# Fitting a nanobody to a DUF2380 domain-containing protein

The site on this DUF2380 domain-containing protein from Acidobacteriota poses a mixed chemical problem. A helix presents charged and nonpolar side chains close together, while the neighboring loops offer proline rings and exposed backbone. A binder has to cover the nonpolar surface without stranding the polar groups. All structures and binding changes here come from computation, not from experiment.

Target sequence: MRRASVWLVMVCALSGCASDPVPFTDAKAQTLEFIGWEQEIRLTPQQEAVKRAALEALPAACCGDNSAYTCCCPCNLSRSIWGLSQYLVAKQNYSASQVKDKVSEWVAFVNPKGFSGDSCYRGGCPRPFSENGCGGMNPNQVSF

Starting nanobody: EVQLVESGGGLVQAGGSLRLSCVASGITISNHFLAWYRQPPGNERDWVATIVNDKTYYADSVKGRFTVSRDNAKNTLYLQMNSLEPEDTATYYCWDLDDDIWGQGTLVTVSS

Modelled complex:
């Protein structure tokens, strides 16, 4: 109701409607920022259901028998995914499909080569991002 | 039942162009993390390009020459390869990270 013709005008007229609320520009700085969001942002049960629906539709970066929602070793890449998801749900009112798409873009931005196989079981969680790893498991010591 | 099938490889002279296709069946690849890899003879697979939604990424060695794209209506991933060099000779594979499946590969040979 409120947005049929108006949201076409908003996309064209307002850079805010076309702009990304979380543009990816700096993998190191934003990993730390998103880990902070995971620690700071609390979700309501309804918001948690949205995060869960989004992240259960994505493979875990860390291992093949988990979704992005759980991850078998809570590595810093996973924490950044959780924090980004919490922000998008709580502060930007994203739907599950919007969260899923944005998280997939984050994973590609951090490691466009992708994570293959069972990274957790092959030492990927403690390995630095620069070595096709998930940046360590200590949120105070991200390994780039 | 679920598979990715590459095609479009062949023999081409240096400076030439090829377009590779990767057709998915049994799954829908829209909004998936999709990548091209290549394996030069006697070497390991090397990353070439990735597409997620409208975002694309390229290995430094192919930037400006290769373009990855996707046609959701045809459930197909593409790699347009221009200004081909002998060093681009490889078997090219597509990969869907979301489903963790690889295609069988298509051979590209670039002659000098």
């Amino acid at each position: 109701m409120r947005r049929a013709s108006v949201w076409l005008v908003m996309v064209c007229a307002l850079s805010g409607c076309a702009s990304d609320p979380v543009p990816f520009t700096d993998a190191k700085a934003q990993t730390l920022e998103f880990i902070g969001w995971e620690q700071e942002i609390r979700l309501t049960p309804q918001q948690e259901a949205v995060k869960r629906a989004a992240l259960e539709a994505l493979p875990a970066a860390c291992c093949g028998d988990n979704s992005a929602y759980t991850c078998c070793c809570p590595c810093n890449l996973s924490r950044s995914i959780w924090g980004l998801s919490q922000y998008l749900v709580a502060k930007q009112n994203y739907s599950a499909s919007q969260v899923k798409d944005k998280v997939s873009e984050w994973v590609a931005f951090v490691n466009p080569k992708g994570f293959s196989g069972d990274s957790c079981y092959r030492g990927g969680c403690p390995r630095p991002f620069s070595e096709n790893g998930c940046g360590g498991m200590n949120p105070n010591q991200v390994s780039f | 039942e679920v598979q990715l099938v590459e095609s479009g490889g062949g023999l081409v002279q240096a400076g030439g162009s090829l377009r590779l296709s990767c057709v998915a069946s049994g799954i829908t690849i829209s909004n998936h993390f999709l990548a091209w890899y290549r394996q030069p003879p006697g070497n390991e697979r090397d990353w070439v390009a990735t597409i997620v939604n409208d975002k694309t990424y390229y290995a430094d060695s192919v930037k400006g020459r290769f373009t990855v794209s996707r046609d959701n209506a045809k459930n197909t991933l593409y790699l347009q390869m221009n200004s081909l060099e002998p060093e681009d000779t490889a078997t090219y594979y597509c990969w869907d990270l979301d489903d963790d499946i690889w295609g069988q590969g298509t051979l590209v040979t670039v002659s000098s």

Numbering is sequential along each chain rather than by an antibody scheme. Every mutation is in the binder, and each step is compared with the parent sequence, the best design up to that point.

## 1. F33I/T50Y

Binder F33, in CDR1, lies against target V107, A108, P112 and G114, while T50, in CDR2, hydrogen-bonds to the backbone of target P112. With F33I/T50Y, predicted affinity is far lower. No reliable pose emerges. Losing a flat ring and crowding a backbone contact could each be responsible.

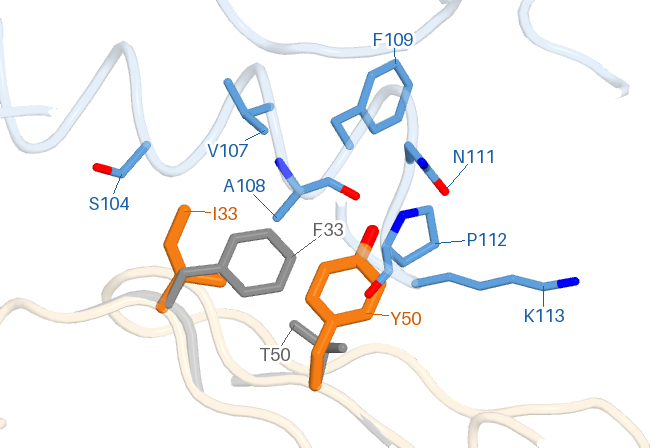
F33I/T50Y overlaid on the parent pose near target V107, A108 and P112, with old side chains gray, new ones orange and target residues blue. Here and below, any dashes link polar atoms that lie close in one sampled model; the description keeps to bonds found in a majority of the models.

## 2. Y57G/D98L

Binder Y57, in CDR2, covers target A108, F109 and P112, and D98, in CDR3, grazes target L58, P59 and K100. Y57G/D98L is expected to weaken binding greatly. The variant has no dependable placement. Glycine leaves nothing to cover that nonpolar patch, though the pair does not separate the two effects.

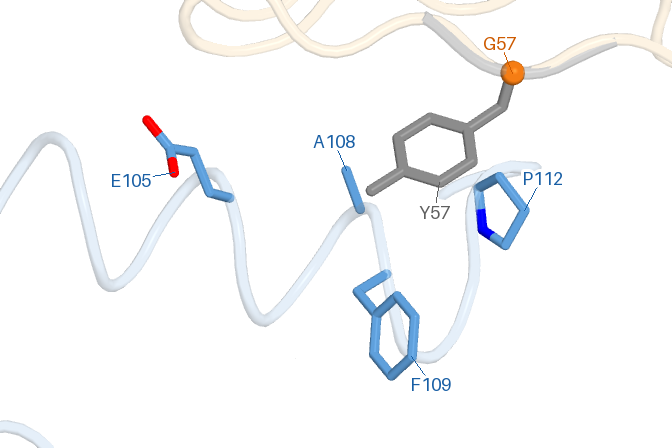
Y57G overlaid on the parent pose near target A108, F109 and P112.

## 3. Y57W

Y57W alone enlarges the ring that rests on target A108, F109 and P112. The modelled complex is likely much looser than with the parent sequence. Its pose is uncertain, suggesting that aromatic character is not enough and that tyrosine's shape or hydroxyl matters.

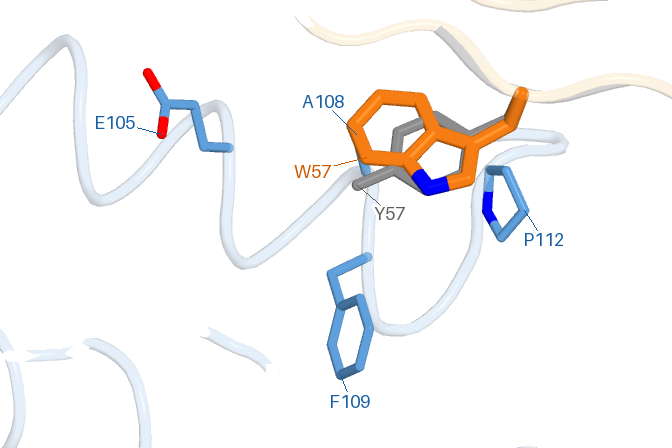
Y57W overlaid on the parent pose near target A108, F109 and P112.

## 4. D54Y/Y57N

Binder D54, in CDR2, sits near the like-charged target E105, and Y57 covers the adjacent nonpolar patch. Once D54Y/Y57N is in the sequence, computed affinity falls sharply. No convincing pose is found. Any relief of repulsion is perhaps outweighed by putting a small polar amide on that patch.

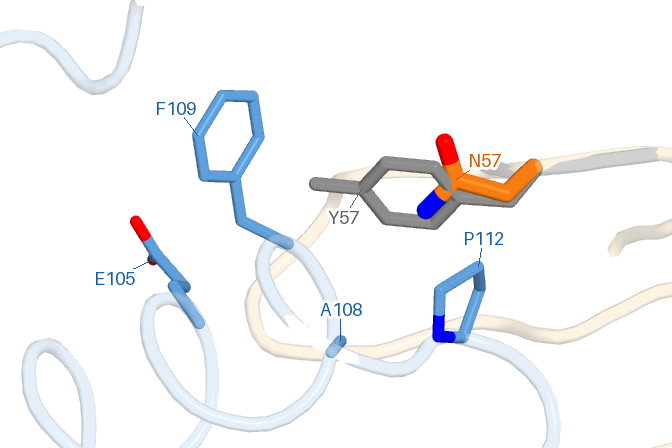
Y57N overlaid on the parent pose near target E105, A108, F109 and P112.

## 5. F33N/Y57W

F33N/Y57W changes both binder rings that flank target A108 and P112. It is expected to weaken binding. Binder N33 only brushes target S104, W57 keeps the tyrosine's partners, and D54 is no longer close to target E105. Lost packing at position 33 may contribute, but the contacts do not explain why the pair fares less badly than Y57W alone.

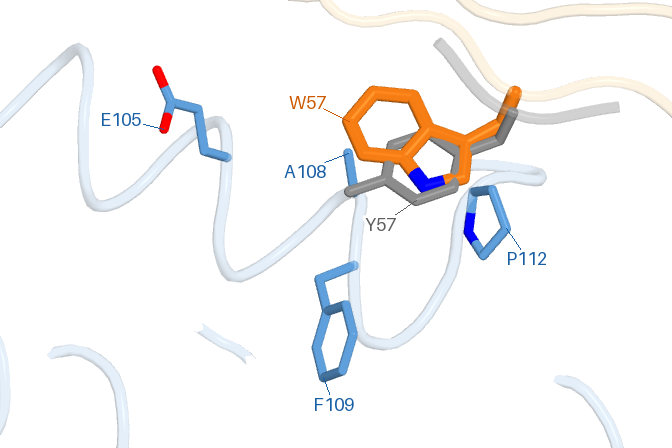
Y57W beside target A108, F109 and P112.

## 6. T50I/Y57L

T50I/Y57L replaces the threonine bonded to the backbone of target P112 and the tyrosine lying on that proline. The complex is predicted to be much looser than the parent's. It has no trustworthy pose. Both new side chains are nonpolar, but isoleucine lacks a hydrogen-bonding hydroxyl and leucine lacks a flat face.

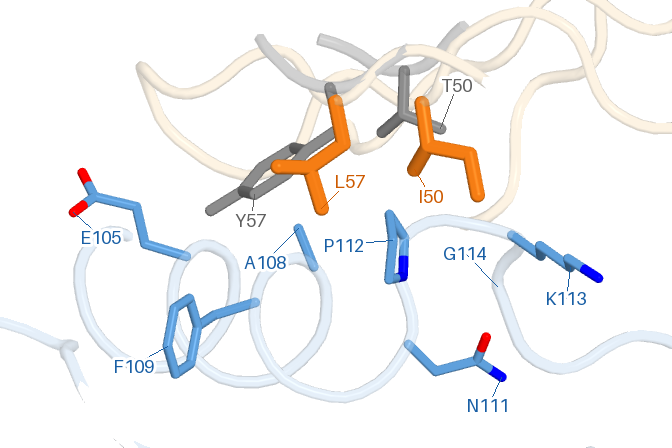
T50I/Y57L overlaid on the parent pose near target A108, F109 and P112.

## 7. D54E/L97W

Binder D54 is near target E105, and L97, in CDR3, contacts target P59 and G114. With D54E/L97W, predicted affinity is higher, and this becomes the parent sequence. Binder E54 has no persistent contact, while W97 packs against target P59 and V107 and hydrogen-bonds to the backbone of F115. The indole plausibly bridges loop and helix, although reduced repulsion at position 54 could also help.

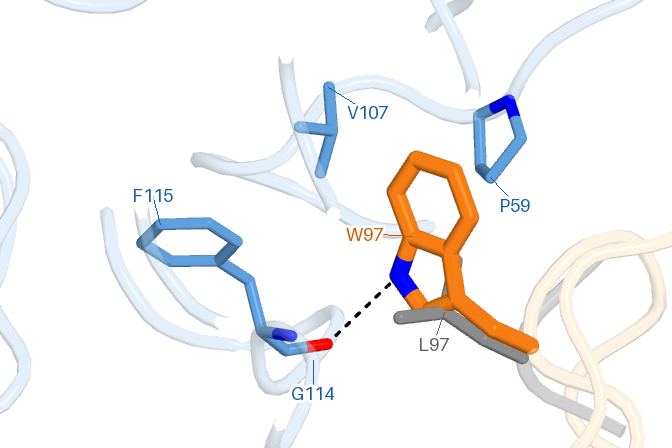
L97W among target P59, V107, G114 and F115.

## 8. F33R/T50P

Binder F33 covers the surface around target V107, and T50 bonds to the backbone of target P112. F33R/T50P is expected to weaken binding severely. No reliable pose remains. Arginine brings charge to a nonpolar surface, and proline removes the hydroxyl and may distort the binder's strand.

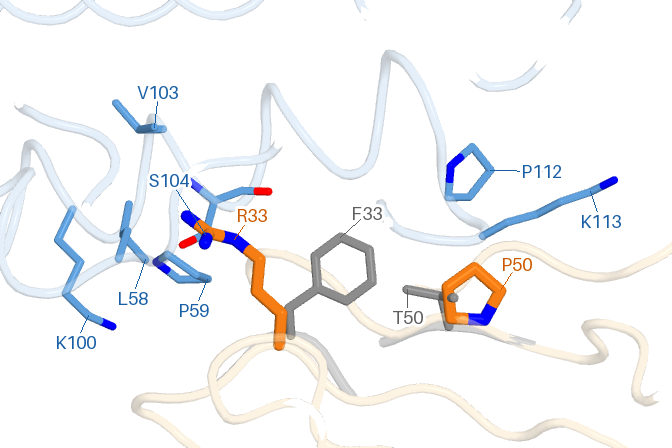
F33R/T50P overlaid on the parent pose near target K100, S104 and P112.

## 9. F33Y/Y57A

F33Y/Y57A alters the two binder rings that share target A108 and P112. The modelled complex is likely far looser than the parent's. Its arrangement is unresolved. Trimming position 57 to a methyl group could account for this, so the added hydroxyl at 33 cannot be judged separately.

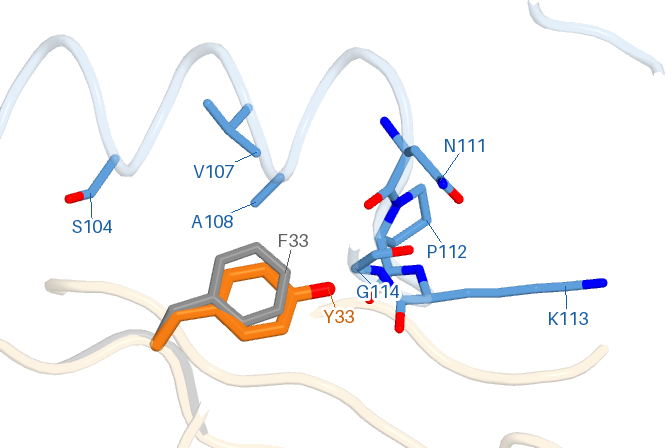
F33Y overlaid on the parent pose near target V107, A108, P112 and G114.

## 10. D100N

Binder D100, in CDR3, has no lasting contact with the target. Once D100N is in place, computed affinity rises, and the mutation is carried forward. N100 makes no steady contact either, so the contacts do not explain the gain. Removing a negative charge may act indirectly.

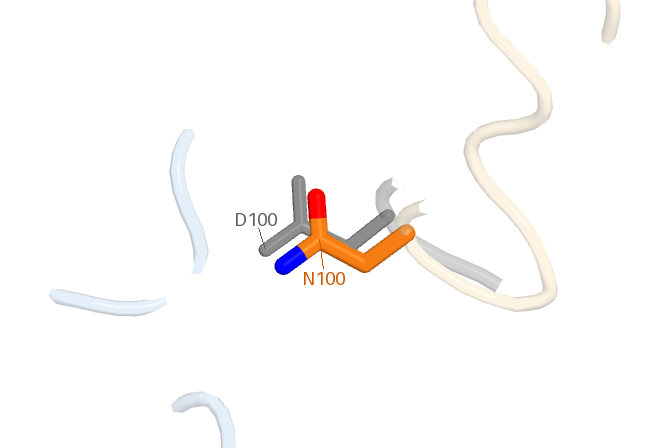
D100N, with no target residue close enough to be drawn.

## 11. N53V/D98V

Binder N53, in CDR2, hydrogen-bonds to and packs against target E105, and in this parent D98 forms a salt bridge with target K100. N53V/D98V is expected to improve binding, and both mutations join the parent sequence. Binder V53 rests on target D101 and E105, and V98 on target L58. Exposed polar pairs compete with water, so exchanging them for packing may pay, though neither valine is tested alone.

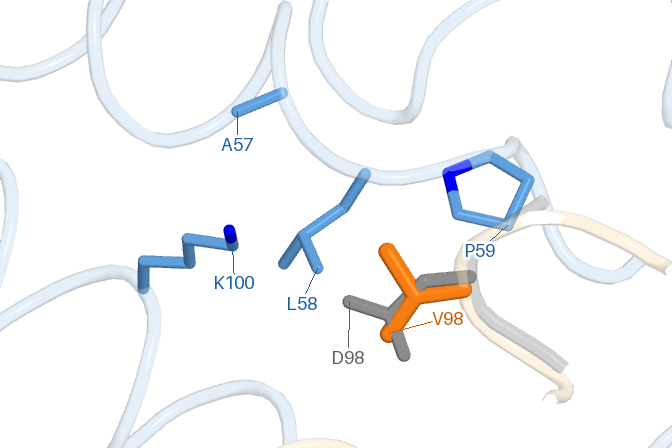
D98V near target A57, L58, P59 and K100.

## 12. V52L

Binder V52, in CDR2, sits against target S104, E105 and A108 on the helix. The complex bearing V52L is predicted to be much looser than the parent's. No dependable pose results. Leucine is longer and branches farther out, which probably fits poorly so close to the helix.

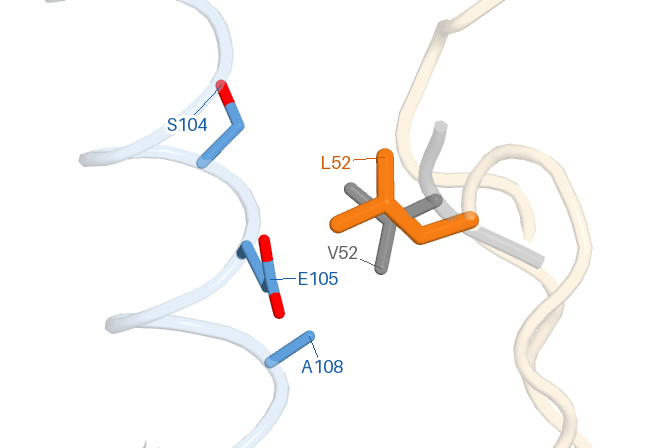
V52L beside target S104, E105 and A108.

## 13. V98H

Binder V98 contacts target L58. With V98H, predicted affinity is about unchanged, so the parent keeps valine. Histidine retains the contact and adds a hydrogen bond to target S104. That bond may merely repay the cost of taking the polar groups out of water.

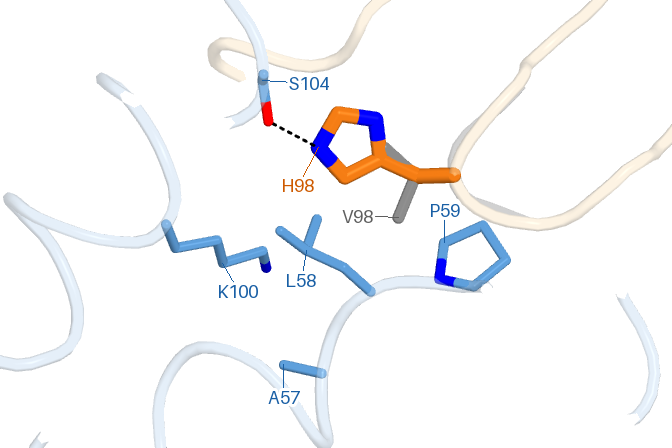
V98H near target L58, P59 and S104.

## 14. Y57G

Y57G, now on its own, removes the ring over target A108, F109 and P112. It is expected to weaken binding greatly. G57 makes no sustained contact, which supports the inference that tyrosine's coverage of this patch is a mainstay of the interface.

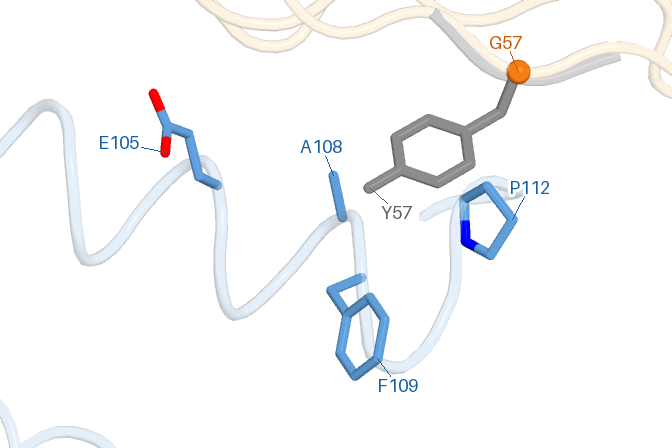
Y57G beside target A108, F109 and P112.

## 15. F33S

F33S replaces the ring lying on target V107, A108, P112 and G114. The modelled complex is likely far looser than the parent's. Binder S33 just reaches target S104, N31 loses its hydrogen bond and packing with target D101, and V98 shifts from target L58 to P59. New contacts from binder K55 to target E105 and from W97 to target G114 apparently cannot compensate. The phenyl ring seems both to fill space and to position its neighbors.

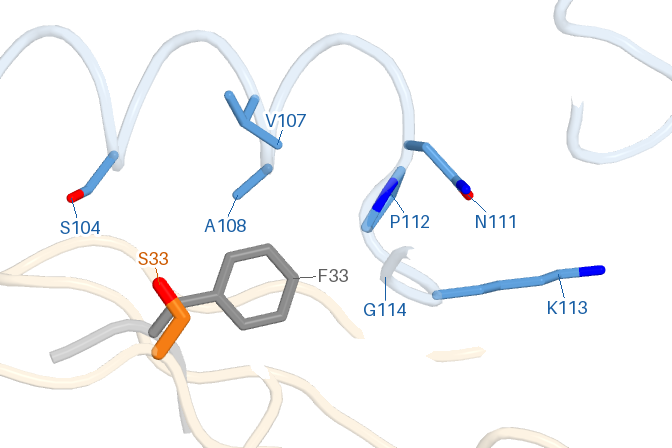
F33S near target S104, V107, A108 and P112.

## 16. H32Y/Y57H

Binder H32, in CDR1, lightly touches target K100, and Y57 spans target A108, F109 and P112. With H32Y/Y57H, computed affinity drops steeply. Binder Y32 has no steady partner, and H57 keeps target A108 and P112 but misses F109. Binder K55 gains packing on target E105, while V98 leaves target L58. The smaller, more polar ring at 57 is a plausible cause, though it is not isolated.

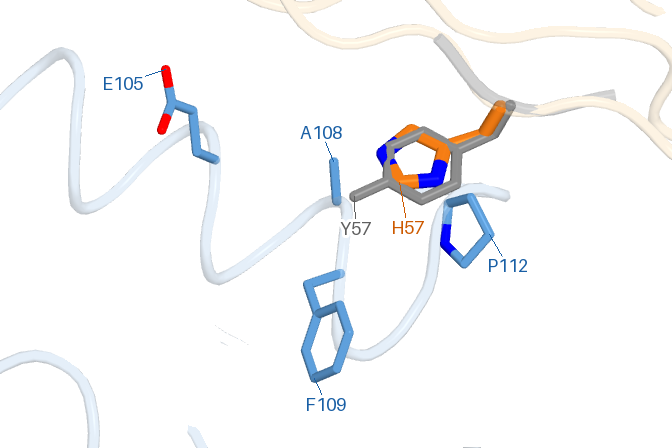
Y57H near target A108, F109 and P112.

## 17. V53N/W97L

Binder V53 lies on target D101 and E105, and W97 on target P59 and V107. V53N/W97L, which restores two starting residues, is expected to weaken binding. Binder N53 hydrogen-bonds to target E105 and the backbone of D101, while L97 contacts target P59 and G114 but not V107. The regained hydrogen bonds seem not to offset the lost packing, although the two effects remain entangled.

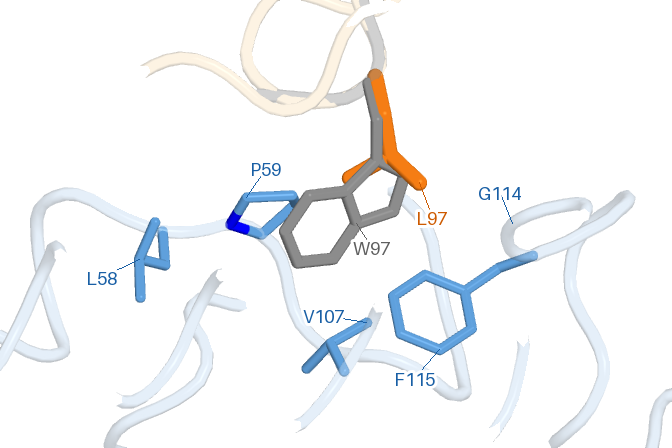
W97L among target P59, V107, G114 and F115.

## 18. V53Y/W95D

Binder V53 contacts target D101 and E105, and W95, in CDR3, lies over target G114. The complex bearing V53Y/W95D is predicted to be much looser than the parent's. Binder Y53 keeps both partners and adds a hydrogen bond to target D101, whereas D95 has no stable contact. Losing the indole over the glycine is the likelier cause, without being proven.

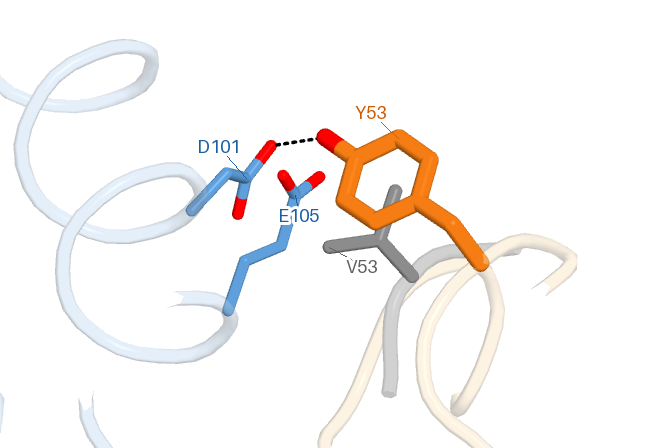
V53Y beside target D101 and E105.

## What this target wants from a binder

The best design is the one from step 11, carrying N53V/D54E/L97W/D98V/D100N. Its interface is modelled with confidence, and it is predicted to bind far better than the start.

Final sequence: EVQLVESGGGLVQAGGSLRLSCVASGITISNHFLAWYRQPPGNERDWVATIVVEKTYYADSVKGRFTVSRDNAKNTLYLQMNSLEPEDTATYYCWDWVDNIWGQGTLVTVSS

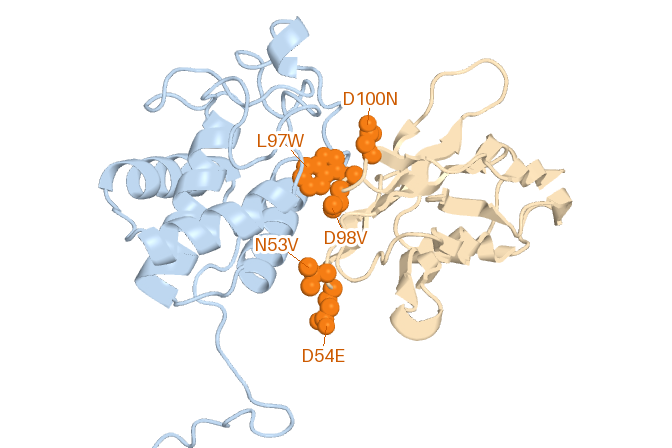
The final complex, with the target pale blue, the binder pale orange and side chains that differ from the start as orange spheres.

The predictions favor keeping binder F33 and Y57 as flat rings around target A108 and P112, with a compact valine at 52 against the helix. Single mutations support all three positions, and argue against shrinking either ring or enlarging 52 or 57.

Binder T50 and framework W47 hydrogen-bond to the backbone of target P112, framework Y37 bonds to that of K113, and W95 covers target G114. These look worth preserving, although T50 and W95 change only in pairs and the framework residues are untested.

Around this core, the predictions favor tryptophan at binder 97 across target P59 and V107, valine at 53 on the helix, and valine or histidine at 98 against target L58. They also favor asparagine over aspartate at binder 100. In the final model, binder N31 hydrogen-bonds to target D101 and K55 forms a salt bridge with target E105, while E54 makes no steady contact. An added hydrogen bond is no guarantee of a gain, so avoid giving up well-fitted packing to obtain one.